A nanobody against LAMTOR5

The surface this nanobody covers combines a helix, several strands and nearby loops, with hydrophobic side chains lying among polar and charged ones. It belongs to late endosomal/lysosomal adaptor and MAPK and MTOR activator 5 (LAMTOR5) from Phlebotominae, the sand flies. Every structure and binding effect here is computed, not measured.

Target: MDSNLETFCREILETPNTEGCLLANGQGLCIEAKGKVASPESSGILVALSEQAAKLEPNSNPPTVVLDYKDLTCFIQKHDSHTTAVYRRKK

Starting nanobody: QLQLVESGGGLVQAGGSMRLSCAASGSIILYIMGWHRQAPGKQRELVAAILGSRTDYDDSVKGRFTISRDNTKNTVYLQMNSLKVEDTAVYYCARTAPVLPETTYWGQGTQVTVSS

This is the structural model for those sequences.
């Protein structure tokens, strides 16, 4: 029984070109952050972004929010009471 | 290494019901869990997916099939009702990390055969 929320980010970082992973609860508390680019201080803002984006189409599944930086892309996904952020390196 | 083991398949008459199970050797929390099927000579197609409490279904099974999960048992279910001969296929369980489709793990599949 080693399956828990903390193994999620480790598994995600094993994916090629994945530089960071952050998991937050619905109140913005950072449950786990791995990788230099995934700052725990960002969890509240990441959750707020995902919650506001979901309100654009409230009868649809929550959207993926994409933050497109020069060398990095951040994918924010809301699912129920959790929010994940996955950071991928651009080529 | 994650393993996904499907069970519950078999032979059933049209109009009947069947429940498939997929036991995962690791956590399914935060992952997209899905059932796909592949009929002879056809491409594998998504049947149902679940992420958290949100579900999505192919139109051909909507209203007849229900996907559910038990996170404490790391198990996903597919309840199939009002089965039709065209539902005959190998059914595969899949786990995918959100936004990372290349992370998909597949089970070995379980045969469902619907006879008239």
């Amino acid at each position: 029984m080693d399956s828990n929320l903390e193994t999620f980010c480790r598994e995600i970082l094993e994916t090629p070109n994945t530089e960071g992973c952050l998991l937050a609860n619905g109140q913005g508390l950072c449950i786990e952050a791995k990788g230099k680019v995934a700052s725990p201080e960002s969890s509240g803002i990441l959750v707020a972004l995902s919650e506001q984006a979901a309100k654009l189409e409230p009868n649809s599944n929550p959207p993926t929010v994409v933050l497109d930086y020069k060398d990095l892309t951040c994918f924010i996904q809301k699912h129920d009471s959790h929010t994940t952020a996955v950071y991928r390196r651009k080529k | 290494q994650l393993q996904l083991v499907e069970s519950g398949g078999g032979l059933v008459q049209a109009g009947g019901s069947m429940r498939l199970s997929c036991a995962a050797s690791g956590s399914i929390i935060l992952y997209i869990m899905g059932w796909h099927r592949q009929a002879p000579g056809k491409q594998r197609e998504l049947v149902a997916a679940i992420l958290g409490s949100r579900t999505d279904y192919d139109d051909s099974v909507k209203g007849r099939f229900t996907i559910s999960r038990d996170n404490t048992k790391n198990t996903v279910y597919l309840q199939m009702n009002s089965l039709k001969v065209e539902d005959t296929a190998v059914y595969y369980c899949a786990r995918t990390a959100p936004v990372l489709p290349e992370t998909t793990y597949w089970g070995q599949g379980t045969q469902v055969t619907v006879s008239s």

Numbering runs sequentially along each chain, without an antibody scheme. In the binder's first binding loop, CDR1, Leu30 nestles against target Leu5, Phe8, Leu23, His79 and His82. CDR2 lies by target His79 and Asp80, while in CDR3, Arg95 and Glu102 form salt bridges with target Glu11 and Arg88. Each candidate is made from, and compared with, the best design so far.

Could you tell me whether L30T with V99M improves predicted affinity?

Result: No, predicted affinity drops, and neither mutation is kept. The smaller, polar Thr30 loses target Leu5 and His82 while gaining Thr84. Met99 extends its reach to target Thr64 and Gln77, so lost packing at binder position 30 is the likelier cost.

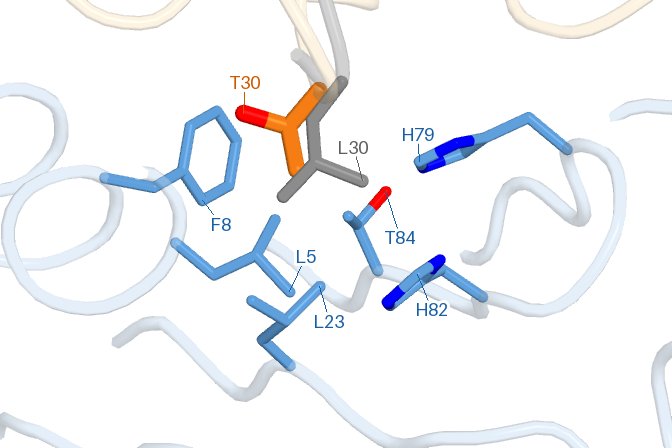
L30T beside target Leu5, Phe8, His82 and Thr84, with the old side chain gray, the new one orange and target residues blue. The close-ups each come from a single predicted structure, whose polar contacts are dashed; the text follows the consensus of the predictions, so the two can differ.

Might the L51N, R54K variant be expected to bind more poorly?

Result: No; binding should be similar, so the starting design stays. Asn51 replaces packing against target His79 with a hydrogen bond, while Lys54 keeps target Asn61 but loses Pro62. These changes may cancel, or each may matter little.

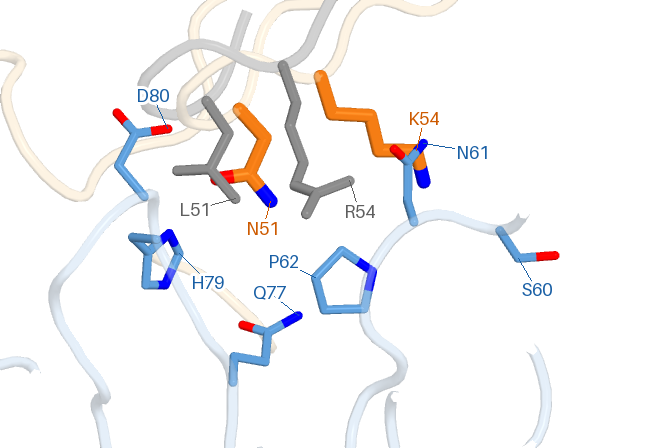
L51N and R54K near target Asn61, Pro62 and His79.

Does S27N with Y31W improve modelled binding?

Result: No, it's roughly neutral in the model, and the pair is set aside. Asn27 gains a hydrogen bond to the backbone of target Asn4. Trp31 still rests on target Phe8, but only touches Glu11, where the tyrosine made a hydrogen bond.

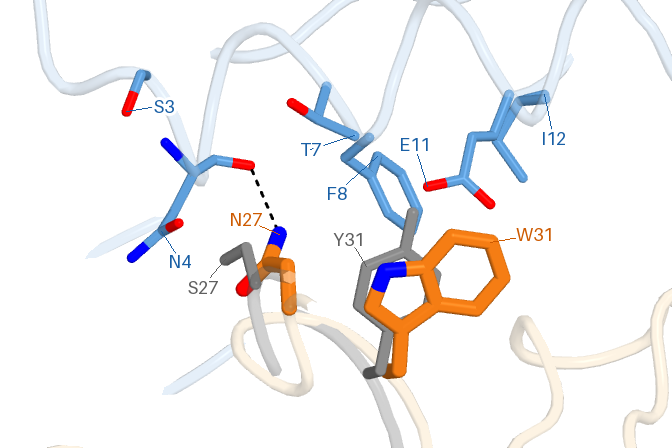
S27N and Y31W near target Asn4, Phe8 and Glu11.

Can you tell me whether G26A with L51V affects predicted binding?

Result: It doesn't appear to, and the starting design stands. Binder position 26 has no lasting contact with the target either way, and the shorter Val51 still reaches target His79.

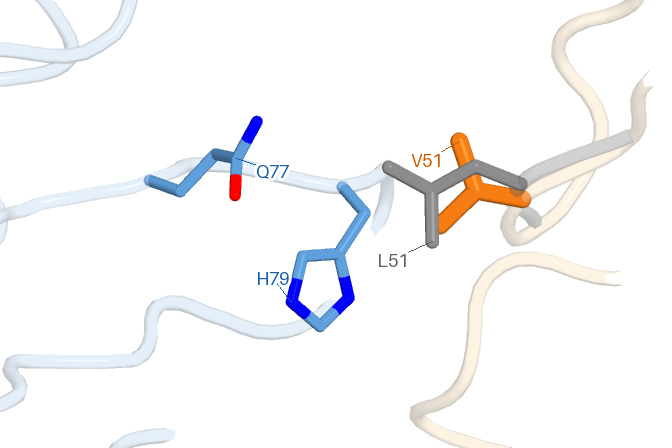
L51V beside target Gln77 and His79.

What verdict would you give G52K with R95N?

Result: Strongly unfavourable; computed binding goes far down, and both are discarded. The nanobody can no longer be placed reliably, so its new contacts are unknown. Neutral asparagine cannot reproduce Arg95's salt bridge to target Glu11, a plausible cause, though lysine may also crowd the space around binder position 52.

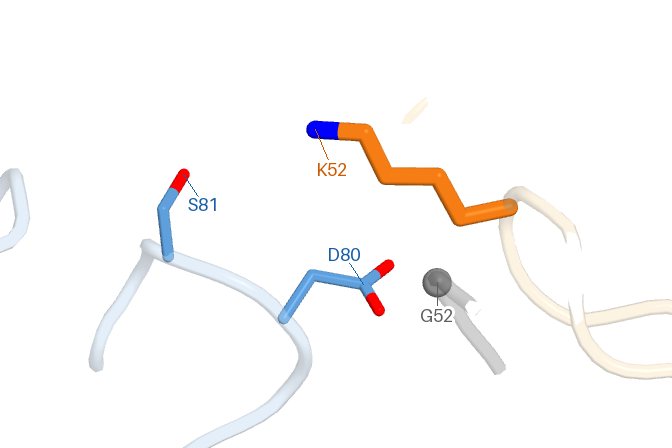
G52K beside target Asp80 and Ser81.

Would you tell me whether I29Q with V99F improves affinity?

Result: Yes, predicted affinity improves, and this becomes the best design so far. Phe99 keeps valine's contacts with target Phe75 and Val86 and adds Thr64 and Gln77. Gln29 only grazes the target's N-terminal end, so the broader ring seems the likelier contributor, although the mutations arrive together.

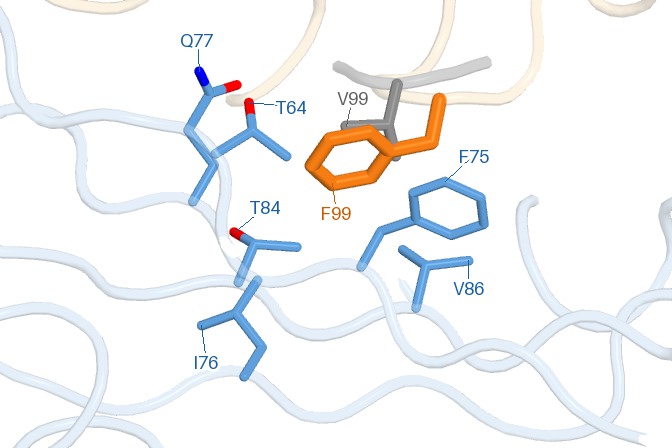
V99F among target Thr64, Phe75, Gln77 and Val86.

Might the L51F, R95L variant be expected to bind more poorly?

Result: Yes, far poorer binding is expected, and the pair is dropped. No dependable bound arrangement emerges. Losing binder Arg95 again accompanies a large fall, which points to its bridge with target Glu11, though a bulky Phe51 beside target His79 could share the blame.

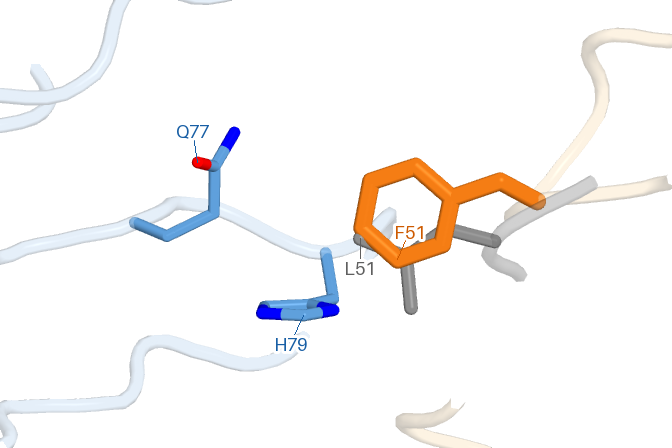
L51F beside target Gln77 and His79.

Does G52D with A97Q improve binding?

Result: Yes, by prediction, and both are carried forward. Where glycine hardly met the target, Asp52 hydrogen-bonds to target His79 and the backbone of Asp80. That puts two acids close together, but binder Arg54 gains a salt bridge to Asp80, perhaps easing the repulsion. Gln97 also settles against target Phe8 and Ile12, so the credit cannot be divided.

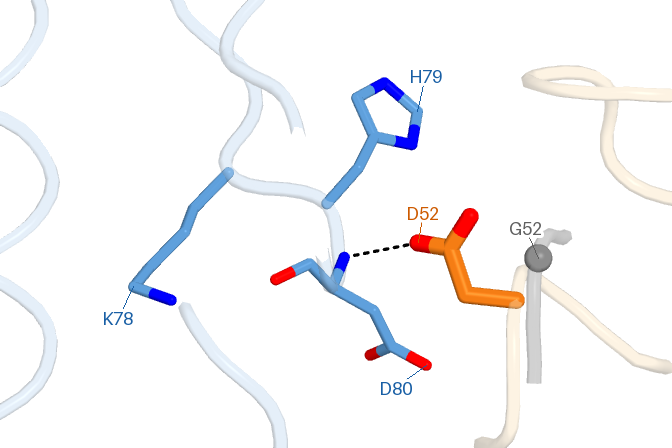
G52D beside target Lys78, His79 and Asp80.

Would you say Q97P with F99V affects computed binding?

Result: It doesn't appear to, so Gln97 and Phe99 stay. Pro97 loses target Phe8, and Val99 exchanges target Thr64 and Gln77 for Val86. The contacts don't explain why this costs so little, and they caution against calling Phe99 essential.

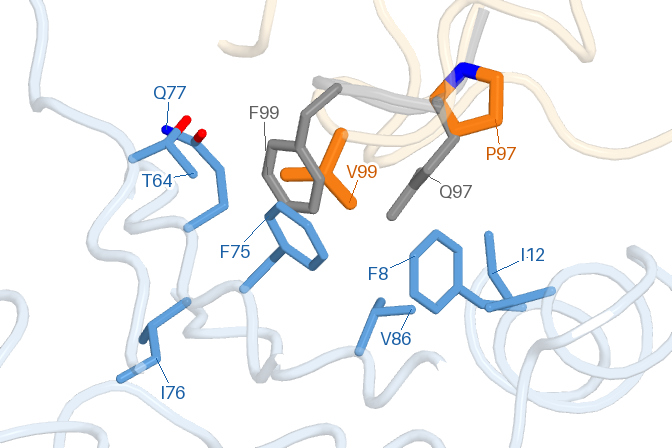
Q97P and F99V near target Phe8, Ile12, Phe75 and Val86.

What verdict would you give Q97M with L100D?

Result: Neutral; predicted binding is flat, and neither is adopted. Met97 keeps target Ile12 but not Phe8. Asp100 forms a salt bridge with target Arg88 as binder Glu102 loses its own, so one acid seems simply to replace the other.

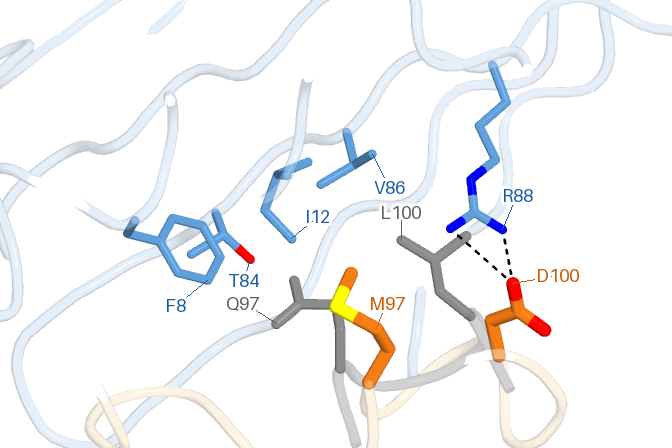
Q97M and L100D near target Phe8, Ile12 and Arg88.

Could you tell me whether D52L with E102F improves affinity?

Result: No, predicted affinity drops sharply, and both are rejected. The model finds no trustworthy placement. Leucine cannot supply Asp52's side-chain hydrogen bonding at target His79 and Asp80, nor phenylalanine Glu102's bridge to target Arg88. Either loss, or both, could be responsible.

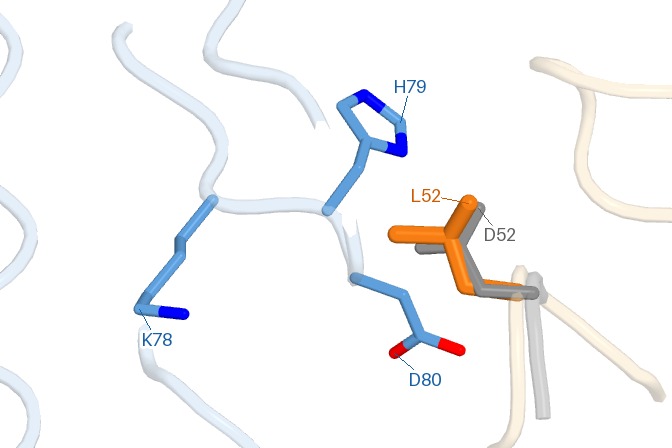
D52L, laid onto the earlier design's pose, beside target Lys78, His79 and Asp80.

Might the Q29M, T103Y variant be expected to bind more poorly?

Result: No; binding should be similar, and the best design so far is unchanged. Met29 touches target Leu5 as glutamine does, and Tyr103 reaches beyond target Thr15 to Pro16. Perhaps offsetting this, binder Ser27 loses its hydrogen bond to target Asn4, and Phe99 trades target Thr64 and Gln77 for Val86.

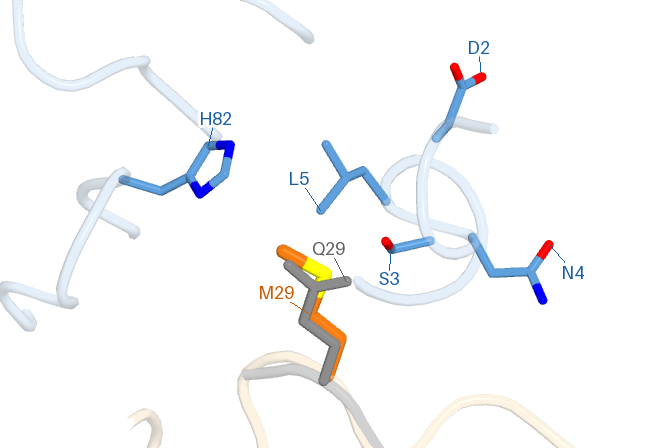
Q29M near target Asn4, Leu5 and His82.

Does S27Q with L30V improve binding?

Result: No, it makes modelled binding worse, and neither is kept. Gln27 lacks serine's hydrogen bond to the backbone of target Asn4. Val30, like threonine earlier, swaps target His82 for Thr84, suggesting that short, branched side chains fit this patch less well. Binder Ser53 and Arg54 also lose polar contacts with target Asp80.

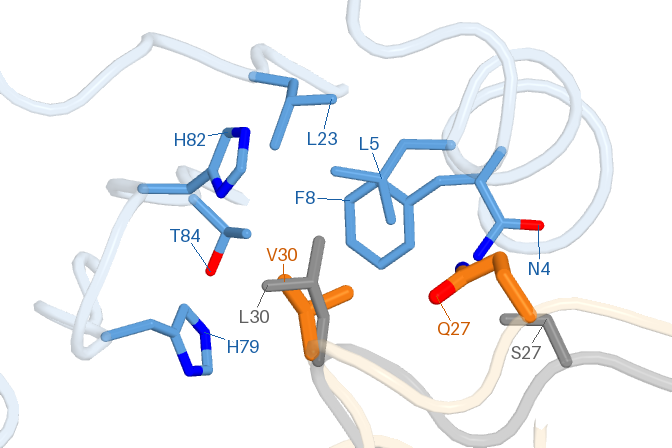
S27Q and L30V near target Asn4, Leu5, Phe8 and His82.

Can you tell me whether Q97I with L100Q affects binding?

Result: It seems to: predicted binding weakens, so the pair is left behind. Ile97 trades target Phe8 for Thr15, and binder Phe99 loses target Gln77. Yet Gln100 adds contact with target Phe75 and a hydrogen bond to Arg88, so the contacts offer no clear explanation.

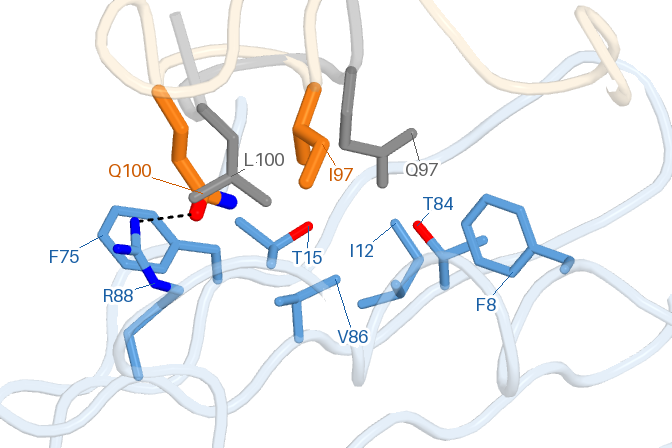
Q97I and L100Q near target Phe8, Thr15, Phe75 and Arg88.

What verdict would you give S27D with R54E?

Result: Unfavourable; computed binding goes down, and neither is retained. Glu54 gives up arginine's contact with target Pro62 and its bridge to Asp80, and binder Asp52 loses its bond to the Asp80 backbone. Another negative charge probably suits this acidic corner poorly. Asp27 also forfeits the hydrogen bond to target Asn4.

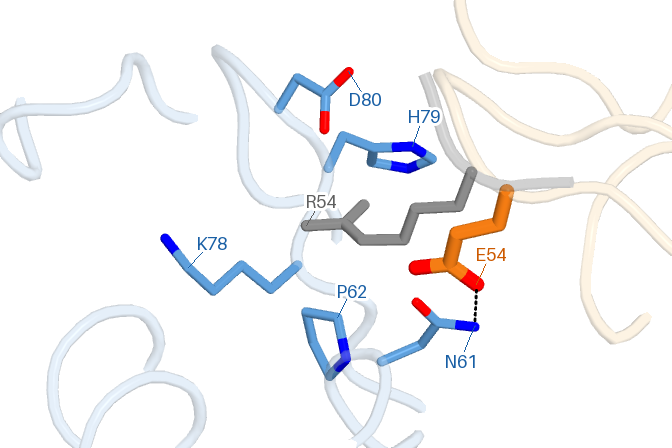
R54E near target Asn61, Pro62 and Asp80.

Would you tell me whether I32W with L51V improves affinity?

Result: Yes, predicted affinity improves, and both are kept. Ile32 makes no lasting contact, whereas the large ring of Trp32 reaches target Gln77 and His79. Val51 only brushes His79, and L51V was neutral alongside G26A, so tryptophan probably drives the gain, though valine may make room for it.

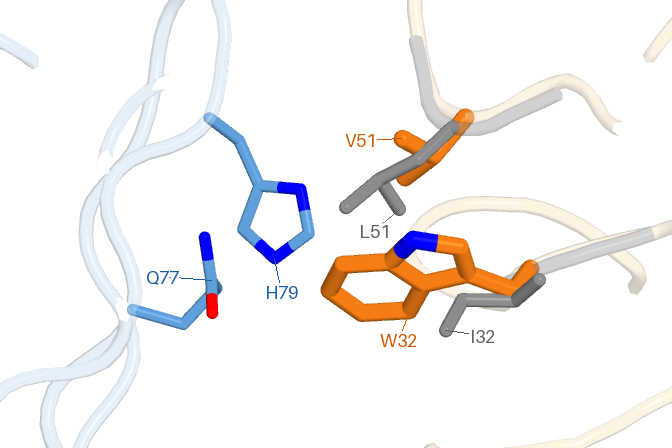
I32W and L51V beside target Gln77 and His79.

The best design overall carries I29Q, I32W, L51V, G52D, A97Q and V99F. It is predicted to bind far better than the start, through a confidently modelled interface.

Final nanobody: QLQLVESGGGLVQAGGSMRLSCAASGSIQLYWMGWHRQAPGKQRELVAAIVDSRTDYDDSVKGRFTISRDNTKNTVYLQMNSLKVEDTAVYYCARTQPFLPETTYWGQGTQVTVSS

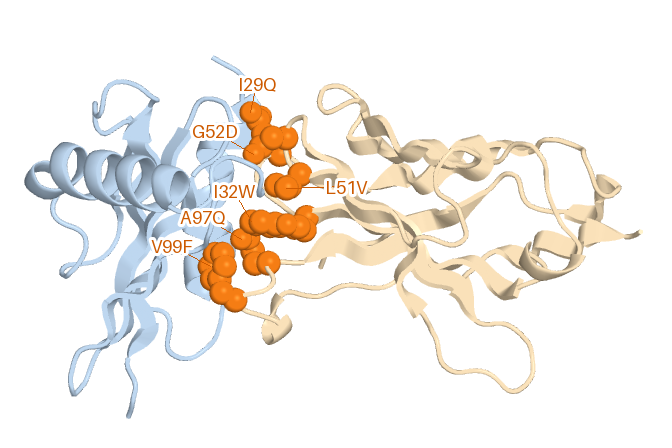
The whole final complex, with the target pale blue, the binder pale orange and side chains that differ from the start as orange spheres.

What, then, does this target want? The predictions favor substantial hydrophobic side chains on the binder: Leu30 against target Leu5, Phe8 and His79, and Trp32 against target Gln77 and His79. Binder Phe99 covers target Phe75 and Val86, though valine may serve too. They also favor matched polar partners, with binder Arg95 facing target Glu11, an acid such as Glu102 facing target Arg88, and binder Asp52, Ser53 and Arg54 holding the target loop at His79 and Asp80.

Binder positions 29, 51 and 97 appear more tolerant. Since every candidate pairs two mutations, these assignments remain inferences, but the predictions argue against removing Arg95, shortening Leu30, reversing the charge of Arg54, or making Asp52 and Glu102 hydrophobic together.